# A nanobody against Immunity protein 53, mutation by mutation

The starting design is a 115-residue nanobody that rests all three of its binding loops, CDR1 to CDR3, on a surface made mostly of loops. That surface belongs to Immunity protein 53 from Bacillota.

Target sequence: MKKAIIYWFSEAEGGRKAPPKGTEYYPTTEILDDGNIWSLAIKFDRTNPTQNKMIDNCEVCFLFDNAPQHLLSSNTELIICEGPHKVGKMIIK

Starting nanobody: QLQLVESGGGLVQAGGSMRLSCAASRNIYDYLVGWHRQAPGKQRELVAKILYSSSQEADSVKGRFTISRDNTKNTVYLQMNSLKVEDTAVYYCAAIKQGESDRYWGQGTQVTVSS

Co-folded model of the target and the binder:
């Protein structure tokens, strides 16, 4: 898995009311240049206090191995979604 | 709130085939659904998963097991071919909705593979 930071969009921007509460989280990408949406598997480190605007030291991979693995290269930015809703920006470390 | 019921388990000879079913109490197309198994004295392990139109089997069963679904029946299947004695376990269906943290489990179905 790769390390990442997520910056949450506010509710006024269409994002979540609050960050996800569990240790596992399964958002998607938006529609990418290949015309596909890909599912992500994210693991939060809950040993640190949660901030409302961002969470650091997330572990991320694509949920399925056939996804375009190069999109998780360092410094790549991805918009993450829950269905039609854009919920945040993820930056791969 | 979501109920999952596994069926289709039983006794089968090594080399045989079996299909497990996981019937859900409602539509689960936007749930990550997985088949897990637990052999006596071992940790529960994921053997296959499906979400939307994408699916994947674990390396330990790849080529032998296939996960699939029928959305009109709210049912997810595990087709198991070329069964081995080491596939003997209780098989569980689990589901988690996208964006949620609570995982729902079925009661399990026993699969016993005899040599």
């Amino acid at each position: 898995m790769k390390k990442a930071i997520i910056y949450w969009f506010s509710e006024a921007e269409g994002g979540r009311k609050a960050p996800p509460k569990g240790t596992e989280y399964y958002p998607t990408t938006e529609i990418l240049d290949d015309g596909n949406i890909w599912s992500l598997a994210i693991k939060f480190d809950r040993t640190n206090p949660t901030q409302n605007k961002m969470i650091d030291n997330c572990e991320v991979c694509f949920l399925f191995d056939n996804a375009p693995q190069h999109l998780l290269s360092s410094n790549t930015e991805l918009i993450i979604c829950e269905g039609p809703h854009k919920v945040g920006k993820m930056i791969i470390k | 709130q979501l109920q999952l019921v596994e069926s289709g388990g039983g006794l089968v000879q090594a080399g045989g085939s079996m299909r497990l079913s996981c019937a859900a109490s409602r539509n689960i197309y936007d749930y990550l659904v997985g088949w897990h198994r637990q052999a006596p004295g071992k940790q529960r392990e994921l053997v296959a998963k499906i979400l939307y139109s994408s699916s994947q089997e674990a390396d330990s069963v790849k080529g032998r097991f296939t996960i699939s679904r029928d959305n009109t029946k709210n049912t997810v299947y595990l087709q198991m071919n070329s069964l081995k004695v080491e596939d003997t376990a209780v098989y569980y269906c689990a589901a988690i909705k996208q964006g949620e943290s609570d995982r729902y489990w079925g009661q399990g179905t026993q699969v016993t593979v005899s040599s």

Residues are numbered sequentially along each chain, without an antibody numbering scheme. Every structure and binding effect described here is computed rather than measured.

The nanobody holds two main patches. At the target's Leu63, Phe64 and Asp65, CDR2 supplies Lys49, Leu51, Ser54 and Gln56. At the target's Glu24 and Tyr26, CDR3 supplies a salt bridge from Arg103 and a packing contact from Ile96. Leu32 of CDR1 spans the two patches.

## CDR3 and the CDR2 contact with Phe64

Trial 1 makes Lys97→Glu/Glu100→Gly in CDR3. Lys97 has no stable contact with the target, and Glu100 only grazes the target's Glu24. The double mutant is predicted to bind better and becomes the running best. Neither position gains a contact, but the nanobody's Gln98 now forms a backbone-to-backbone hydrogen bond with the target's Tyr26. The loop may settle differently, or benefit from losing a negative charge near Glu24, though neither mutation can be credited alone.

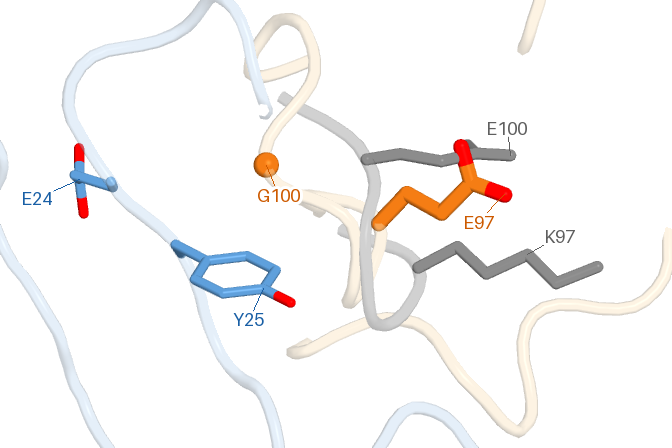
Lys97→Glu/Glu100→Gly near Glu24 and Tyr25, with old side chains in gray, new ones in orange and target residues in blue. Throughout, dashed lines are the polar contacts of just the one model drawn; the description keeps to bonds found in a majority of the models.

Trial 2, Ser54→Met, replaces a small CDR2 residue lying against the target's Phe64. Predicted binding is worse. Methionine keeps that contact and also reaches the target's Trp38, so touching more of the target is not enough. The long, flexible side chain may cost more to accommodate than it returns.

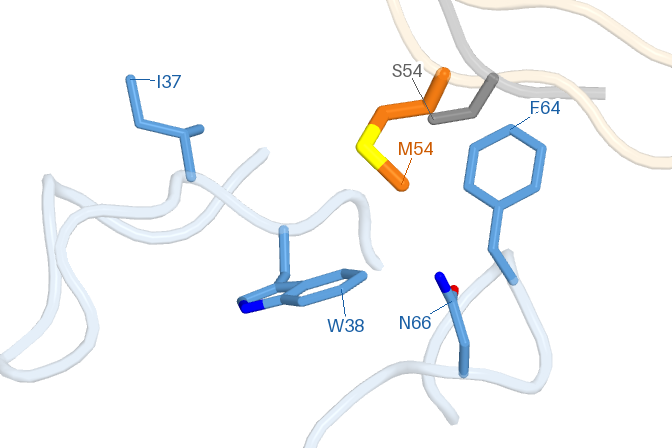
Ser54→Met beside the target's Trp38 and Phe64.

Trial 3 is Gln98→Gly. Besides its backbone bond to Tyr26, this glutamine leans on the target's Pro27 and Glu82. The mutant is predicted to bind worse. Glycine merely brushes Tyr26, and the hydrogen bond is gone. A backbone bond needs no side-chain atoms, but glycine's flexibility may keep the loop from holding the right shape.

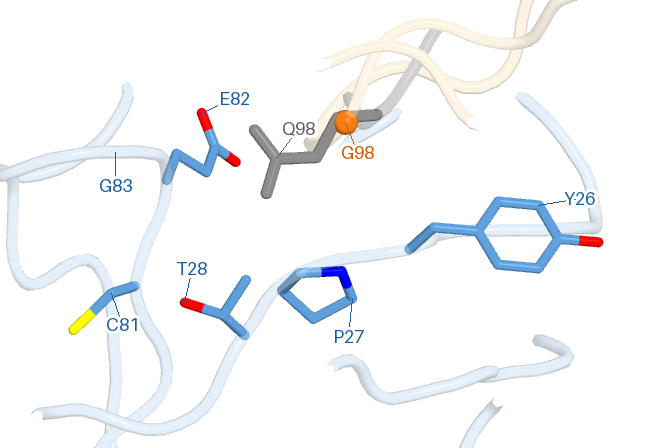
Gln98→Gly with the target's Tyr26, Pro27 and Glu82.

In trial 4, Arg103→Ser removes the residue that pairs with the target's Glu24. The prediction is for worse binding. Serine makes no lasting contact, and CDR3 rearranges: Gly99 gains a backbone bond to the target's Gly22, while Gln98 trades its bond to Tyr26 for packing and leaves Glu82. The lost salt bridge is the likeliest cause, since serine has neither arginine's charge nor its reach.

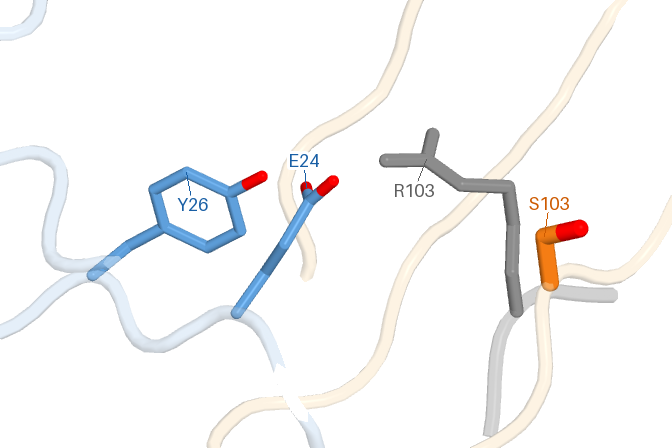
Arg103→Ser near the target's Glu24 and Tyr26.

## Around the target's Leu63, Phe64 and Asp65

Trial 5 makes Gln56→Met in CDR2. The glutamine lies against the target's Phe64 and Asp65 and hydrogen-bonds to both the backbone and the side chain of Asp65. This variant is predicted to bind far worse, and it cannot be placed reliably on the target. Methionine is similar in size but has no amide, which suggests that the hydrogen bonds matter.

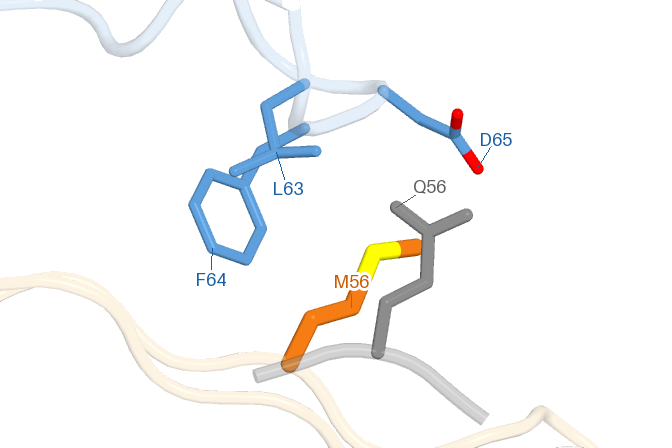
Gln56→Met at the target's Leu63, Phe64 and Asp65.

Trial 6, Gln56→Tyr, exchanges the same partner of Asp65 for a ring bearing a hydroxyl. Modelled binding is far worse, with no dependable structure for the complex. Tyrosine can form hydrogen bonds, but its bulky ring probably cannot put the hydroxyl where the amide sat.

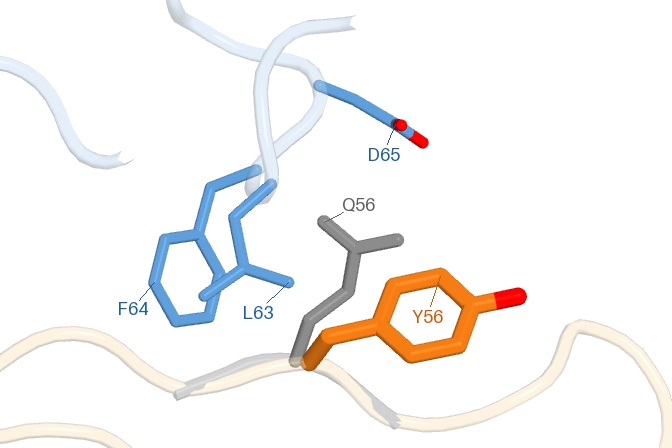
Gln56→Tyr, laid onto the earlier design's pose, with the target's Leu63, Phe64 and Asp65.

Trial 7 combines Ser54→Met/Gln98→Asp, altering both a contact with the target's Phe64 and the CDR3 residue that meets its Tyr26, Pro27 and Glu82. The pair is predicted to bind far worse, and its placement is too uncertain to assign contacts. Met54 was already unfavorable alone. Aspartate may add repulsion from Glu82, but it is not tested by itself.

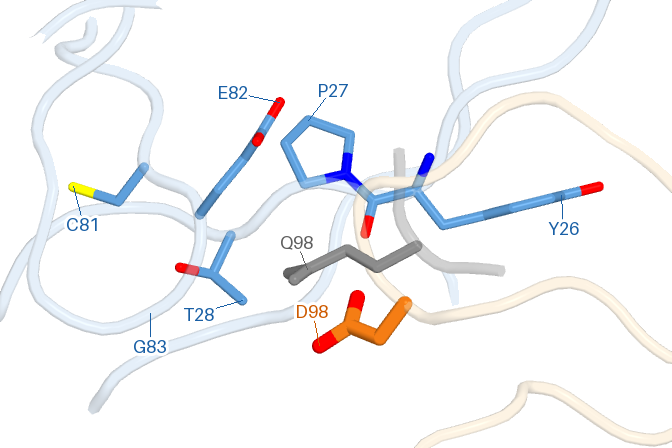
Gln98→Asp near the target's Tyr26, Pro27 and Glu82.

Trial 8 turns to CDR1 with Leu32→Ile, where leucine touches the target's Tyr26 and Leu63. The result is worse predicted binding. Isoleucine keeps both contacts, but the backbone bond to Tyr26 passes from the nanobody's Gln98 to Gly99, and Gln98 loses touch with Glu82. Branching closer to the backbone may alter the fit enough to disturb CDR3.

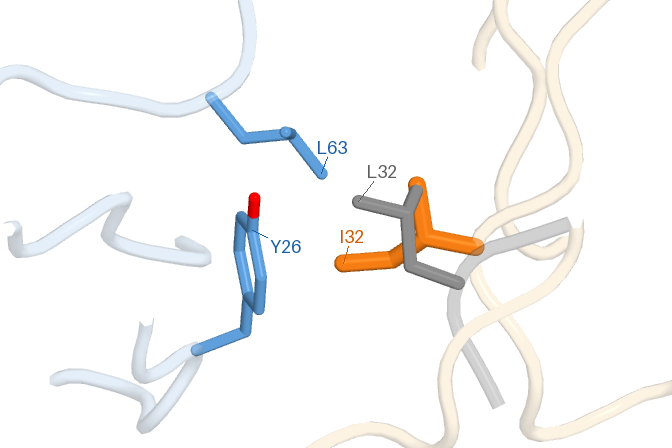
Leu32→Ile with the target's Tyr26 and Leu63.

Trial 9, Leu32→Ile/Leu51→Tyr, repeats that mutation and also replaces a CDR2 leucine resting on the target's Leu63 and Phe64. Together they are predicted to bind far worse, and no trustworthy pose emerges. Because the drop exceeds that of Ile32 alone, tyrosine probably adds a burden in this combination, perhaps by crowding the hydrophobic patch.

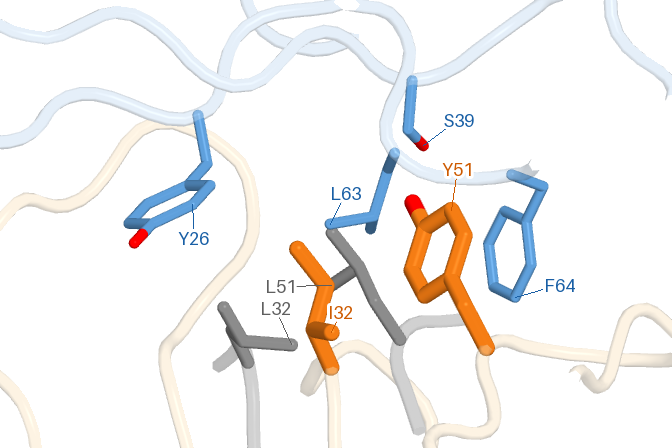
Leu32→Ile/Leu51→Tyr among the target's Tyr26, Ser39, Leu63 and Phe64.

Trial 10 revisits the serine beside the target's Phe64 with Ser54→Asn. It is predicted to bind worse. Asparagine still touches Phe64, and the nanobody's Tyr52 now meets the target's Thr28, but Gln98 again swaps its Tyr26 bond for packing and leaves Glu82. With both a polar and a nonpolar replacement disfavored, serine's small size may be what suits this position.

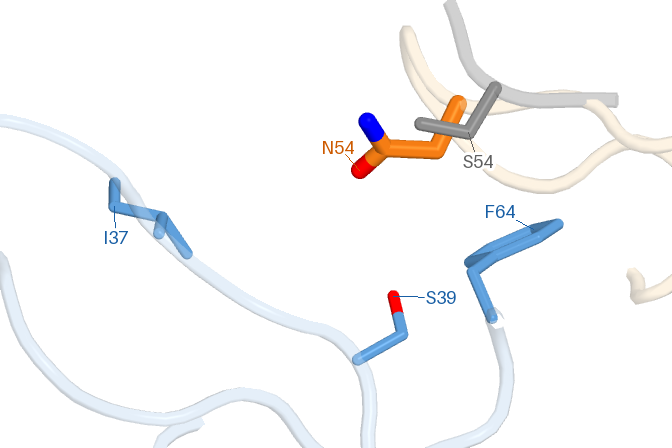
Ser54→Asn near the target's Ile37, Ser39 and Phe64.

## Across the Tyr26 and Phe64 patches

Trial 11 makes Gln98→Ser in the running best, which is still the design from trial 1. The glutamine bonds to the target's Tyr26 through its backbone and contacts Pro27 and Glu82. The serine variant is predicted to bind better and is carried forward. Ser98 sits against Tyr26 and hydrogen-bonds to its backbone, while the nanobody's Ile96 gains contact with Glu24. A small, uncharged side chain may let the loop nestle closer without the looseness of glycine.

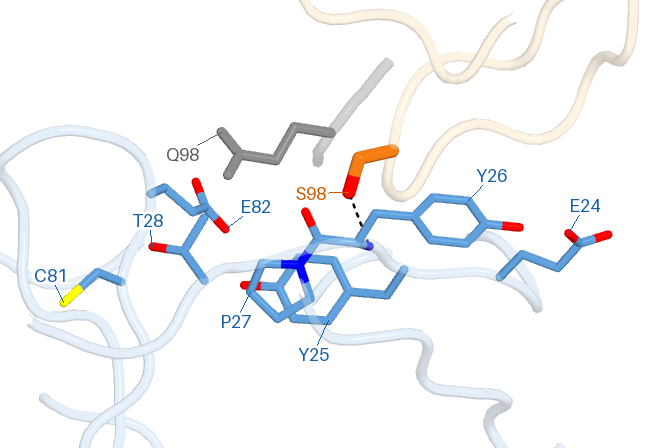
Gln98→Ser with the target's Glu24, Tyr26, Pro27 and Glu82.

Trial 12, Gln56→Phe, puts a plain aromatic ring in place of the glutamine that touches the target's Phe64 and bonds to Asp65. Computed binding is far worse, and the nanobody has no reliable placement. Any stacking with Phe64 seems unable to replace the amide's hydrogen bonds.

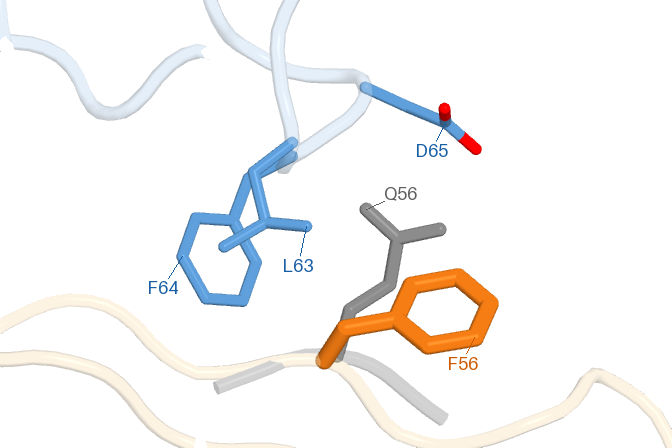
Gln56→Phe at the target's Leu63, Phe64 and Asp65.

Trial 13 is Gly99→Tyr in CDR3. In the running best, this glycine makes backbone-to-backbone bonds with the target's Gly22 and Glu24. The mutant is predicted to bind better and becomes the running best. Tyr99 lies against the target's Tyr25, Tyr26 and Glu82 and hydrogen-bonds to the backbone of Gly83. Meanwhile, Ile96 leaves Glu24, and Ser98 stops packing against Tyr26 but stays bonded to its backbone. A side chain that reaches toward Glu82 appears to outweigh these losses.

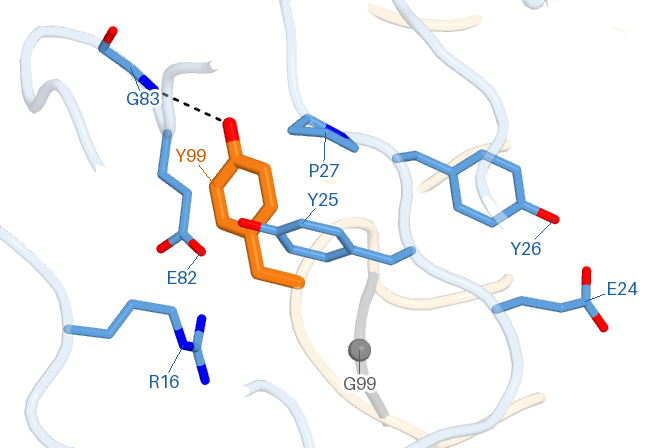
Gly99→Tyr among the target's Tyr25, Tyr26, Glu82 and Gly83.

Trial 14, Leu32→Thr, changes the CDR1 residue spanning the target's Tyr26 and Leu63. It is predicted to bind far worse, leaving the arrangement of the complex uncertain. Threonine branches near the backbone like isoleucine, but it is also smaller and polar, so it probably fills this hydrophobic space even less well.

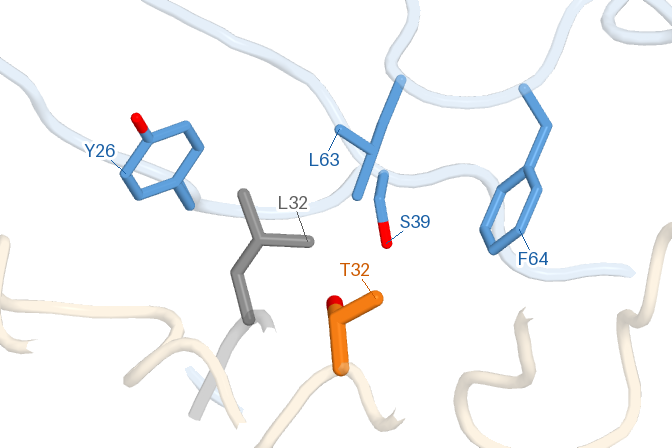
Leu32→Thr near the target's Tyr26, Leu63 and Phe64.

Trial 15 makes Tyr99→Asn, replacing the ring that meets the target's Tyr25, Tyr26, Glu82 and Gly83. Predicted binding is about the same, and Tyr99 stays. Asparagine keeps the Glu82 contact and bonds through its own backbone to the target's Arg16, while Ile96 and Ser98 recover their packing against Glu24 and Tyr26. The ring therefore seems dispensable when other contacts compensate.

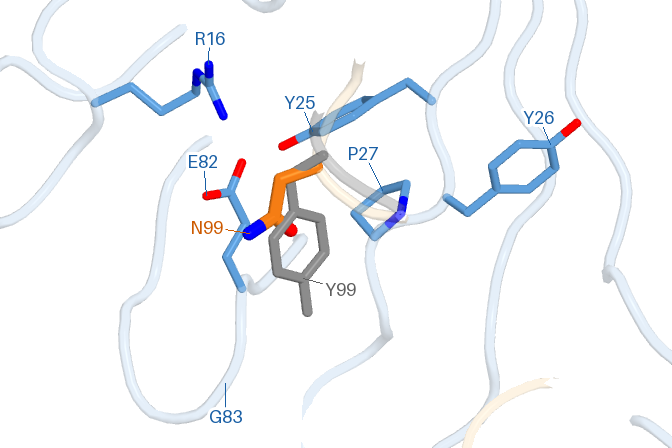
Tyr99→Asn with the target's Arg16, Tyr25, Tyr26 and Glu82.

Trial 16, Leu51→Phe, enlarges the CDR2 residue resting on the target's Leu63 and Phe64. The variant is predicted to bind worse. Phenylalanine keeps both contacts and adds the target's Ser39. In CDR3, Ile96 touches Glu24, and Ser101 gains backbone bonds to the target's Lys21 and Glu24. These gains do not explain the result, although a poor fit for aromatic rings here would agree with trial 9.

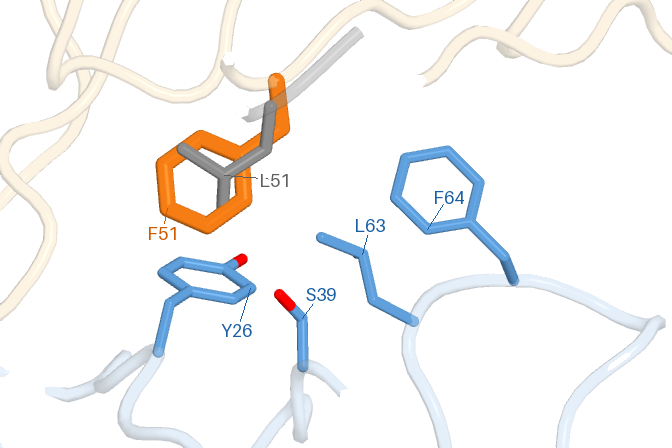
Leu51→Phe beside the target's Ser39, Leu63 and Phe64.

## The whole interface

The best design overall comes from trial 13 and carries Lys97→Glu/Gln98→Ser/Gly99→Tyr/Glu100→Gly, all in CDR3. It is predicted to bind far better than the starting design, and its interface is modelled with confidence.

Final nanobody: QLQLVESGGGLVQAGGSMRLSCAASRNIYDYLVGWHRQAPGKQRELVAKILYSSSQEADSVKGRFTISRDNTKNTVYLQMNSLKVEDTAVYYCAAIESYGSDRYWGQGTQVTVSS

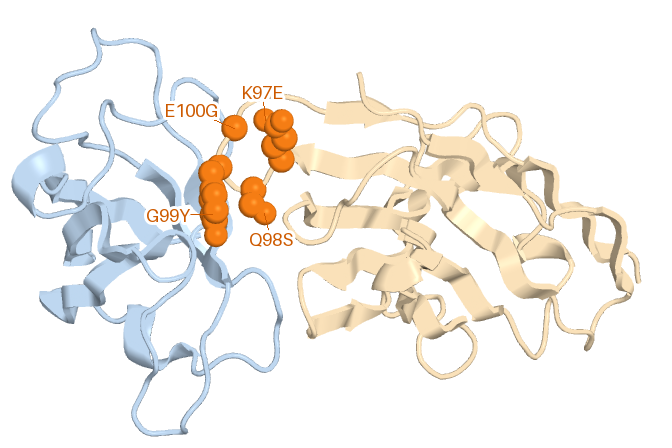
The final complex, with the target in pale blue, the nanobody in pale orange and the side chains that differ from the start as orange spheres.

Around the target's Leu63, Phe64 and Asp65, the predictions favor the nanobody's original residues: Gln56 for its amide bonds to Asp65, leucines at 32 and 51 for hydrophobic packing, and a small serine at 54. Lys49 also packs here and bonds to the backbone of Leu63, though no trial tests it. The changes to avoid are hydrophobic or aromatic residues at 56, branching near the backbone at 32, rings at 51 and larger side chains at 54.

Around the target's Glu24, Tyr26 and Glu82, the predictions favor Arg103 for the salt bridge and serine at 98 for holding the Tyr26 backbone. Glycine at 98 is disfavored, and possibly aspartate too. Position 99 does best with a side chain that reaches Glu82, whether tyrosine or asparagine, while Glu97 and Gly100 are supported only as a pair. Across both patches, predicted binding appears to depend more on side-chain fit and well-placed polar bonds than on simply adding contacts.